# Designing a minibinder against ribosomal protein bL9

The binder covers a surface of large ribosomal subunit protein bL9, from the Parcubacteria group, made of a helical stretch, an exposed strand and neighbouring loops. Aromatic side chains and accessible backbone lie there alongside several positive charges. Nothing here was measured experimentally: the structures and the effects on binding are all computed.

Target: MAKVIFLQNIRNVAQVGDIKNVADGYARNFLLPRKLAVLATNNSLKMAEQLKQKRALETQKEEGVIIELIEKLTNYTLNIERAANEDGTLYDGLDSAEISGYLKKEHFLIEPEQINLEASLKKVGVYEIEIEFSKDKKVTLKIEIKKLAD

Starting binder: SEYEFISDEEKKEVIEEMRRYLRKYGRRNPKFAREFKRLLRRLKRAKTEQEFHEVAMKMDEAIEAVQ

Computed backbone of the complex, before any changes:
Amino acid sequence: MAKVIFLQNIRNVAQVGDIKNVADGYARNFLLPRKLAVLATNNSLKMAEQLKQKRALETQKEEGVIIELIEKLTNYTLNIERAANEDGTLYDGLDSAEISGYLKKEHFLIEPEQINLEASLKKVGVYEIEIEFSKDKKVTLKIEIKKLAD
Amino acid sequence: SEYEFISDEEKKEVIEEMRRYLRKYGRRNPKFAREFKRLLRRLKRAKTEQEFHEVAMKMDEAIEAVQ
Repeated sequence: MAKVIFLQNIRNVAQVGDIKNVADGYARNFLLPRKLAVLATNNSLKMAEQLKQKRALETQKEEGVIIELIEKLTNYTLNIERAANEDGTLYDGLDSAEISGYLKKEHFLIEPEQINLEASLKKVGVYEIEIEFSKDKKVTLKIEIKKLAD
Repeated sequence: SEYEFISDEEKKEVIEEMRRYLRKYGRRNPKFAREFKRLLRRLKRAKTEQEFHEVAMKMDEAIEAVQ
């Protein structure tokens, strides 16, 4: 058995900075040559602790940003004006990328992949859509689409 | 994929070492021997890098438990 420090996340196996005992052949023939891990030494163990601490601080900072965004978005209604026909049907449906663009103009940095939208929004009206930051961090955004005044 | 995540030579070396652990601990540990043989078959048949990692880690945990 060899003690190694993982340099990369491997789903269901290890996270960056994890220290594990592994079979010598697995380390020598797979993990080490691919730089997925390094042998645990006094110096590399110090580096592993620093990597874990840095990762933990970055995660905490990212979570704080997400919480602030959720608080701001909870009380926010995104107002959008789009061209529509007499029935209120939009000529071009509003998809996640366009919603992301409107949010970014209002200084909300939300990527299209974070917006849960089953189908583009095709009519004027009031909508509630889900923005997902993680499995346990979601917010409902209110969107009001109005017909653009002619 | 057309490309293997592990060469035949690399895989053979890993498998042969795992067989050594089975010989070393299997005679005194029948429960280990049964589970480790099952894991070894899965390791040999692994089609993806992810599957190979998951099985190898389970084998490492089993070895550590009987040392």

The 67-residue binder makes contact mainly through helices 1 and 3. Each mutant is compared with the template, meaning the best design so far. Several substitutions arrive together, so explanations are inferences.

## Helix 3 and the target strand

The first mutant combines E49->D, D60->P and Q67->L. Binder E49 rests on target F30, D60 lies against target V22 and A23 and hydrogen-bonds to the A23 backbone, and Q67 grazes target M1. The combination is predicted to be strongly deleterious, with no reliable binding pose. Proline is the obvious suspect, as it disrupts helices and cannot replace that side-chain hydrogen bond.

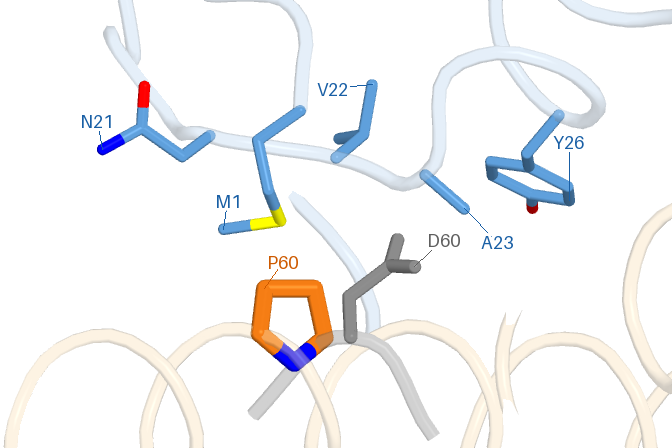
D60->P near target V22 and A23, with the old side chain gray, the new one orange and target residues blue. Only one of the repeated predictions is pictured each time, with dashes for its possible hydrogen bonds; the text counts only contacts that most of the models share.

Next, E49->D returns with D60->E and F52->A, which removes a ring lying on target Y26 and F30. The predicted effect is neutral. D49 loses contact and A52 reaches only F30, but E60 keeps the aspartate's interactions. Neither E49 nor the ring at 52 seems essential.

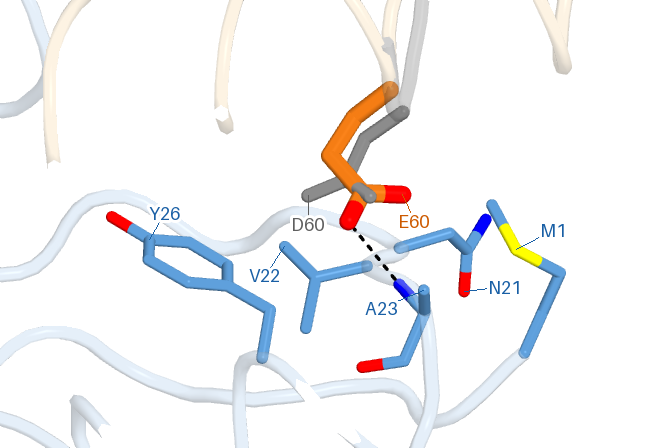
D60->E beside target V22 and A23.

D60->T comes with E10->H and E17->N. Binder E10 forms a salt bridge with target R34, while E17 hydrogen-bonds to the backbone of target D24 and G25. A much weaker binder is expected, and no dependable pose emerges. Three polar contacts change at once, so the cause is unclear.

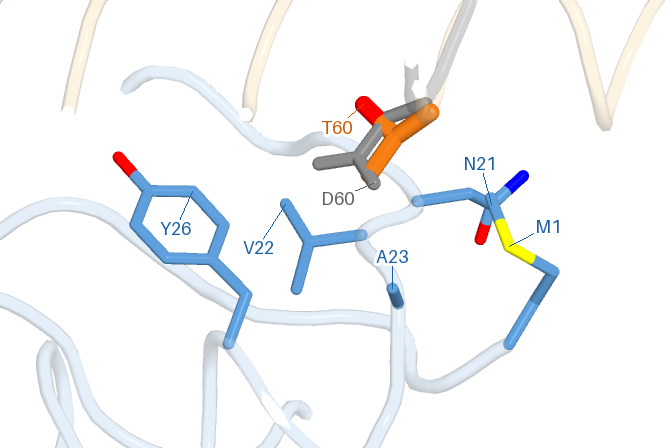
D60->T, overlaid on the template's pose, near target V22 and A23.

Y21->H, E49->A and M57->R alter a hydrogen bond to the target M1 backbone, the contact with target F30, and packing against target F6, V13 and K20. They are expected to reduce affinity sharply. The pose is uncertain, but arginine plausibly fits poorly on a greasy patch beside a lysine.

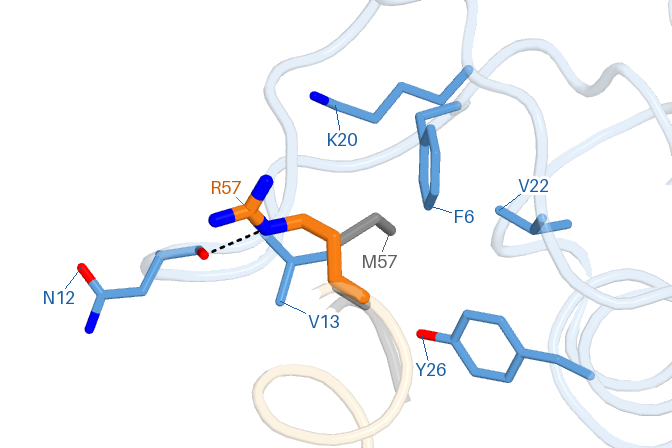
M57->R among target F6, V13 and K20.

## The polar contacts around the aromatic patch

In V14->E, E17->D and E54->D, the valine only skims target G25, Y26 and N29, E17 holds the target backbone, and E54 hydrogen-bonds to target N12. This mutant is predicted to be deleterious. E14 gains a bond to the Y26 backbone and D54 keeps its bond, but D17 now bonds only to G25. Shorter reach, or more acid near target D24, may outweigh the gain.

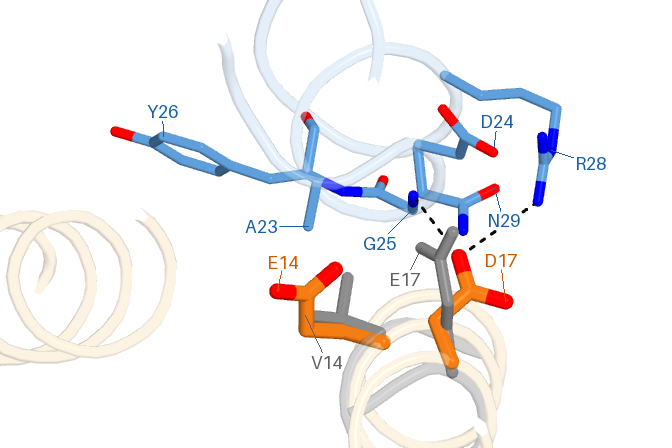
E17->D and V14->E near target D24, G25 and Y26.

E10->D shortens the partner of target R34, M18->V changes a marginal contact with target A23, and E64->F replaces a hydrogen bond to target N21. Predicted affinity falls steeply, and the binder has no convincing placement. Disturbed polar contacts and valine's low helix propensity could both contribute.

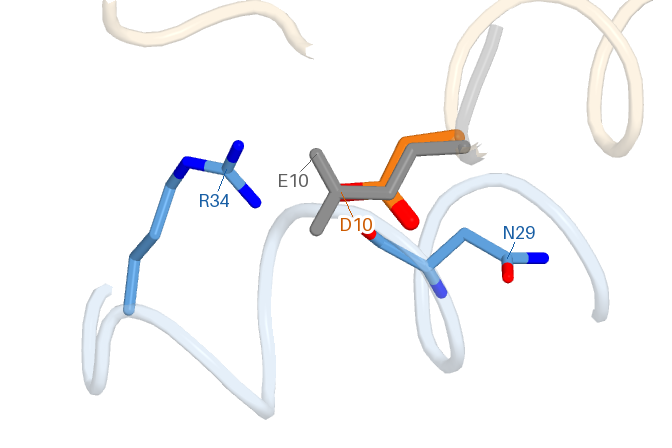
E10->D, overlaid on the template's pose, near target N29 and R34.

E54->D is tried again, now with I6->K and Q50->N. Binder I6 leans on target F30, and Q50 hydrogen-bonds to the target R11 backbone. The result is expected to be a weaker binder. Without a reliable pose, I can only suggest that the shorter side chains reach the loop less well, or that lysine suits F30 poorly.

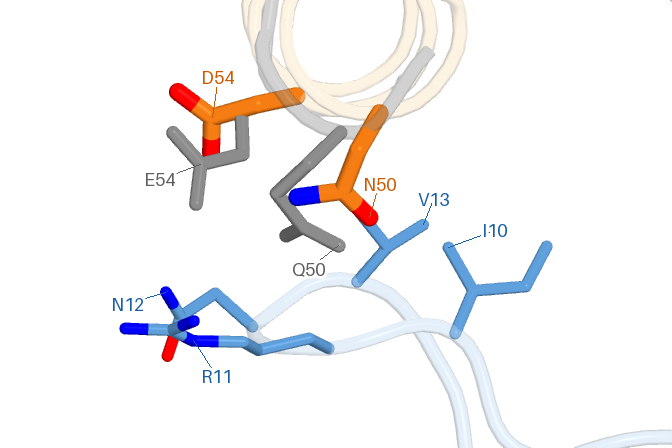
E54->D and Q50->N beside target R11 and N12.

## The face formed by target V13, K20 and V22

E2->M changes a residue with no steady contact, M57->Y the one on target F6, V13 and K20, and D60->S the one bonded to target A23. This set is predicted to be strongly beneficial and becomes the template. Y57 covers V13, K20 and V22 and hydrogen-bonds to K20, S60 keeps the backbone bond, and M2 stays unengaged. Binder E17 also gains a salt bridge to target R28. Probably the ring covers this face well, while serine makes its bond without burying a charge.

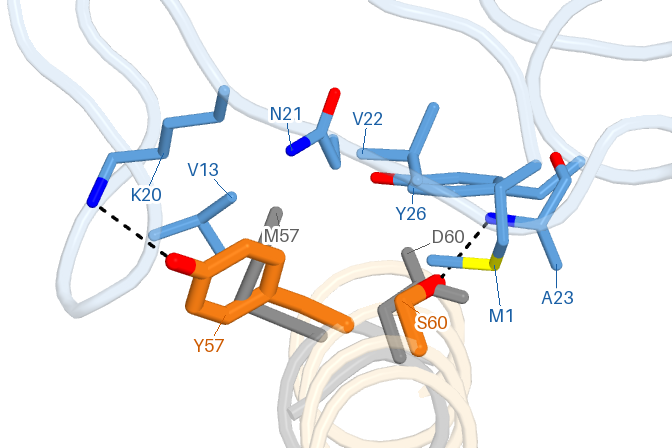
M57->Y and D60->S against target V13, K20, V22 and A23.

S60->D restores the aspartate opposite target A23, together with I63->L and Q67->N, where the old residues touch target M1 firmly and faintly, respectively. Affinity is expected to drop greatly. The three keep similar contacts, but binder Y57 loses target V22 and the E17 salt bridge disappears. This hints that serine matters alongside the tyrosine, without isolating it.

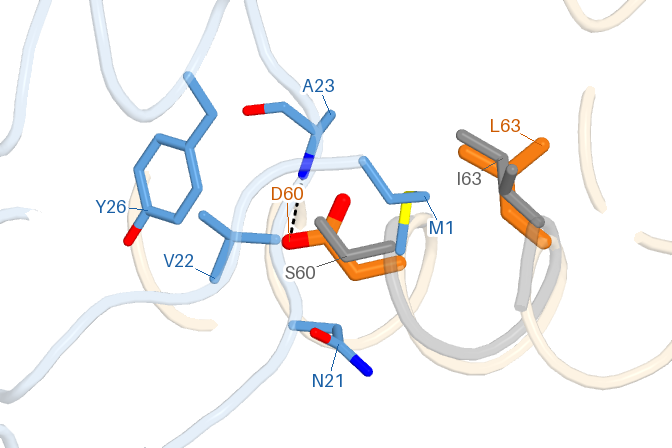
S60->D and I63->L near target M1, V22 and A23.

E10->I, Y21->K and E64->D change the partners of target R34, M1 and N21, respectively. The prediction is strongly deleterious. I10 settles on target F30 and D64 on M1, while K21 finds no steady partner. The new packing apparently cannot repay the three lost polar interactions.

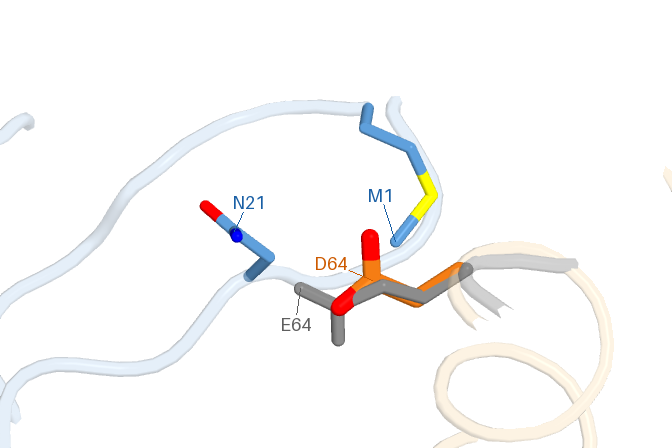
E64->D near target M1 and N21.

## The helix carrying target R28, N29 and F30

Y3->D, at a position without steady contact, accompanies E10->K, which gives up the salt bridge to target R34, and E49->Y, on target F30. Together they are expected to enhance affinity, and they are carried into the template. Y49 packs against F30 and R34 and hydrogen-bonds to R34, K10 lies on F30 and bonds to the target N29 backbone, and D3 remains free. Binder E13 takes over the R28 salt bridge from E17. Tyrosine likely suits this spot because it can engage both a ring and an arginine.

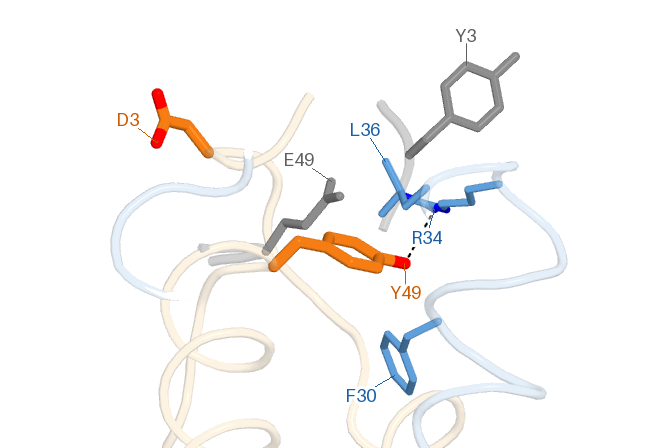
E49->Y and Y3->D, with target F30, R34 and L36.

K10->I, E17->Y and F52->Y replace the partner of the target N29 backbone, that of the D24 and G25 backbone, and a ring on target F30. A far weaker binder is predicted. Y17 bonds to target R28 and Y52 adds target Y26, but the backbone bonds vanish, as do binder E13's links to R28 and N29. Those polar contacts seem worth more than the added rings.

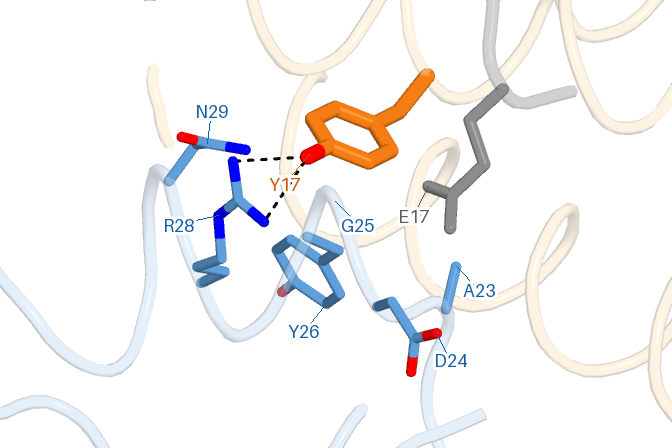
E17->Y near target D24, G25 and R28.

E13->K reverses the charge paired with target R28, while F52->M and A56->I change residues on target F30 and Y26. These substitutions are expected to reduce affinity severely. M52 and I56 keep their partners, but K13 only brushes target N29, and binder H53 loses F30. Repulsion from R28 is a likely contributor.

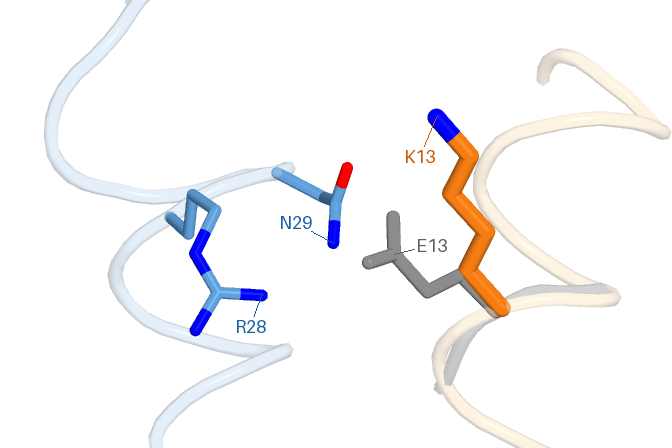
E13->K beside target R28 and N29.

## The aromatic contacts and their neighbours

A56->L enlarges the residue on target Y26, Y57->H changes the ring across target V13, K20 and V22, and Q67->P alters a slight contact with target M1. The mutant is predicted to be deleterious. L56 additionally reaches target F30 and P67 makes no steady contact, while H57 loses V22 and the bond to K20. The smaller, more polar ring may cover this face less well.

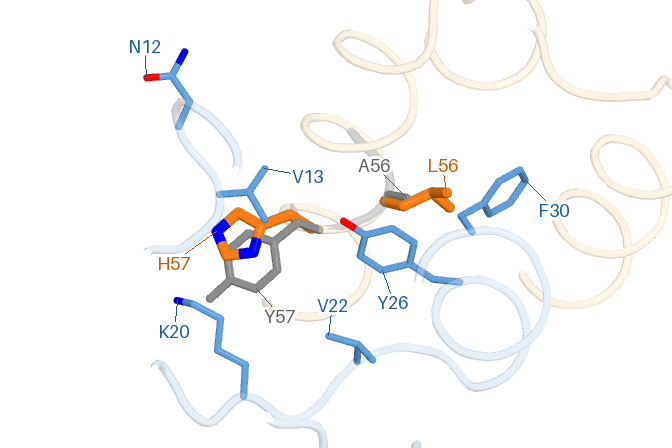
Y57->H and A56->L near target V13, K20, V22 and Y26.

Y57->F removes the hydroxyl bonded to target K20, alongside K10->Q, at target N29 and F30, and F5->Y, which has no steady partner. Predicted affinity is essentially unchanged, so the template stays. F57 retains all three packing partners, Q10 only grazes target F30 and R34, and Y5 stays free. The ring at 57 seems to matter more than its hydroxyl, and K10's contacts look dispensable.

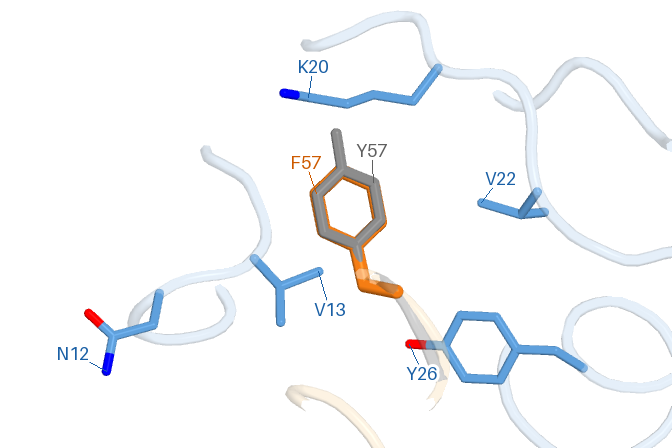
Y57->F against target V13, K20 and V22.

V14->I, E54->I and A56->T affect residues on target F30, on R11 and N12, and on Y26, respectively. The outcome is predicted to be highly deleterious. I14 shifts to target G25 and N29 and T56 stays on Y26, while I54 loses the salt bridge to R11 and the bond to N12. Isoleucine probably suits that polar loop badly, and beta-branched threonine may destabilize the helix.

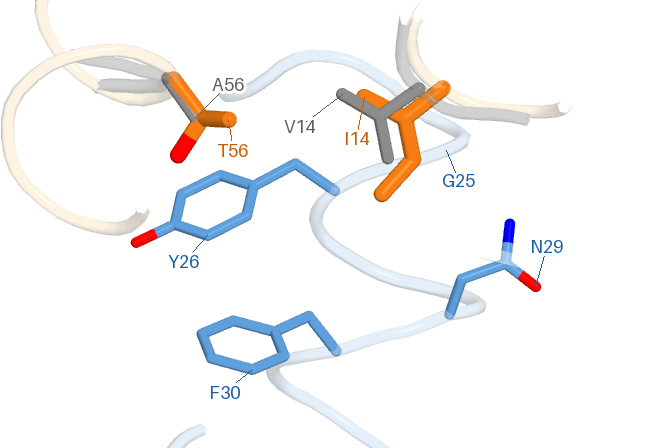
V14->I and A56->T near target G25, Y26, N29 and F30.

K10->E, M18->Q and Y49->S change residues touching target N29 and F30, A23, and F30 and R34, respectively. Weaker binding is expected. E10 regains its salt bridge to R34, but Q18 and S49 hardly reach the target, and binder E13 loses R28 and N29. The restored bridge seems insufficient to offset these losses.

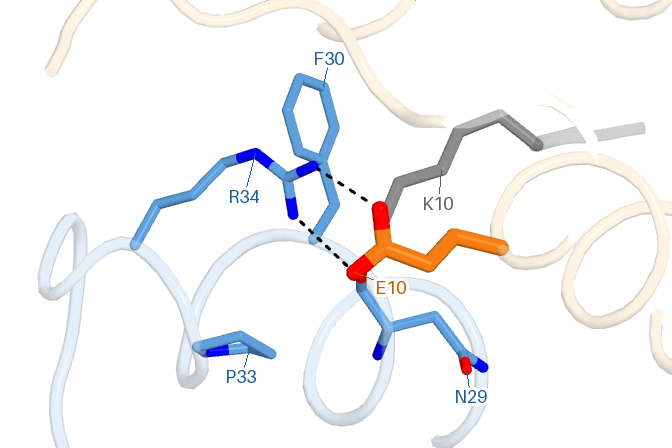
K10->E near target N29, F30 and R34.

## What this surface wants

The best design carries E2->M, Y3->D, E10->K, E49->Y, M57->Y and D60->S. It is predicted to be a much stronger binder than the start, with a confidently modelled interface.

Final binder: SMDEFISDEKKKEVIEEMRRYLRKYGRRNPKFAREFKRLLRRLKRAKTYQEFHEVAYKMSEAIEAVQ

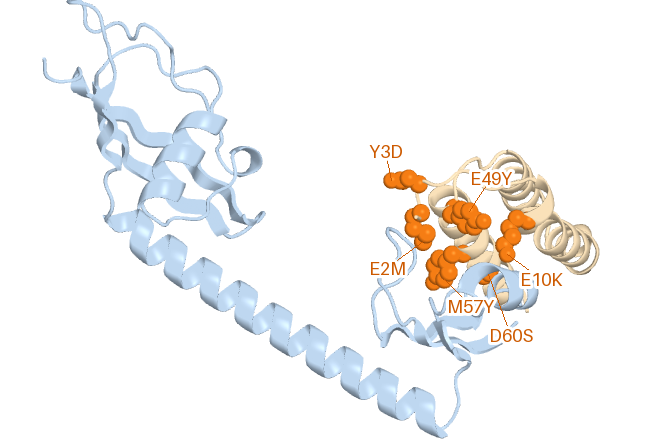
The final complex, with the target pale blue, the binder pale orange and side chains that differ from the start as orange spheres.

With the caveat that no substitution is tested alone, the predictions favor a tyrosine or phenylalanine at binder position 57 over target V13, K20 and V22, paired with serine at 60 bonding to the A23 backbone. They also favor tyrosine at 49 against target F30 and R34. Binder H53 lies on target I10, Y26 and F30, but is never varied.

Around this packing, they favor glutamates at binder 13 for target R28, at 17 for the D24 and G25 backbone, at 54 for R11 and N12, and at 64 for N21, plus tyrosine at 21 for the M1 backbone. Binder 10 accepts lysine or glutamine, so its salt bridge appears optional.

The predictions argue against positive charge at binder 13 or 57, proline within helix 3, anything larger than alanine at 56, and shortening the glutamates at 17, 54 and 64 or trading them for hydrophobic side chains.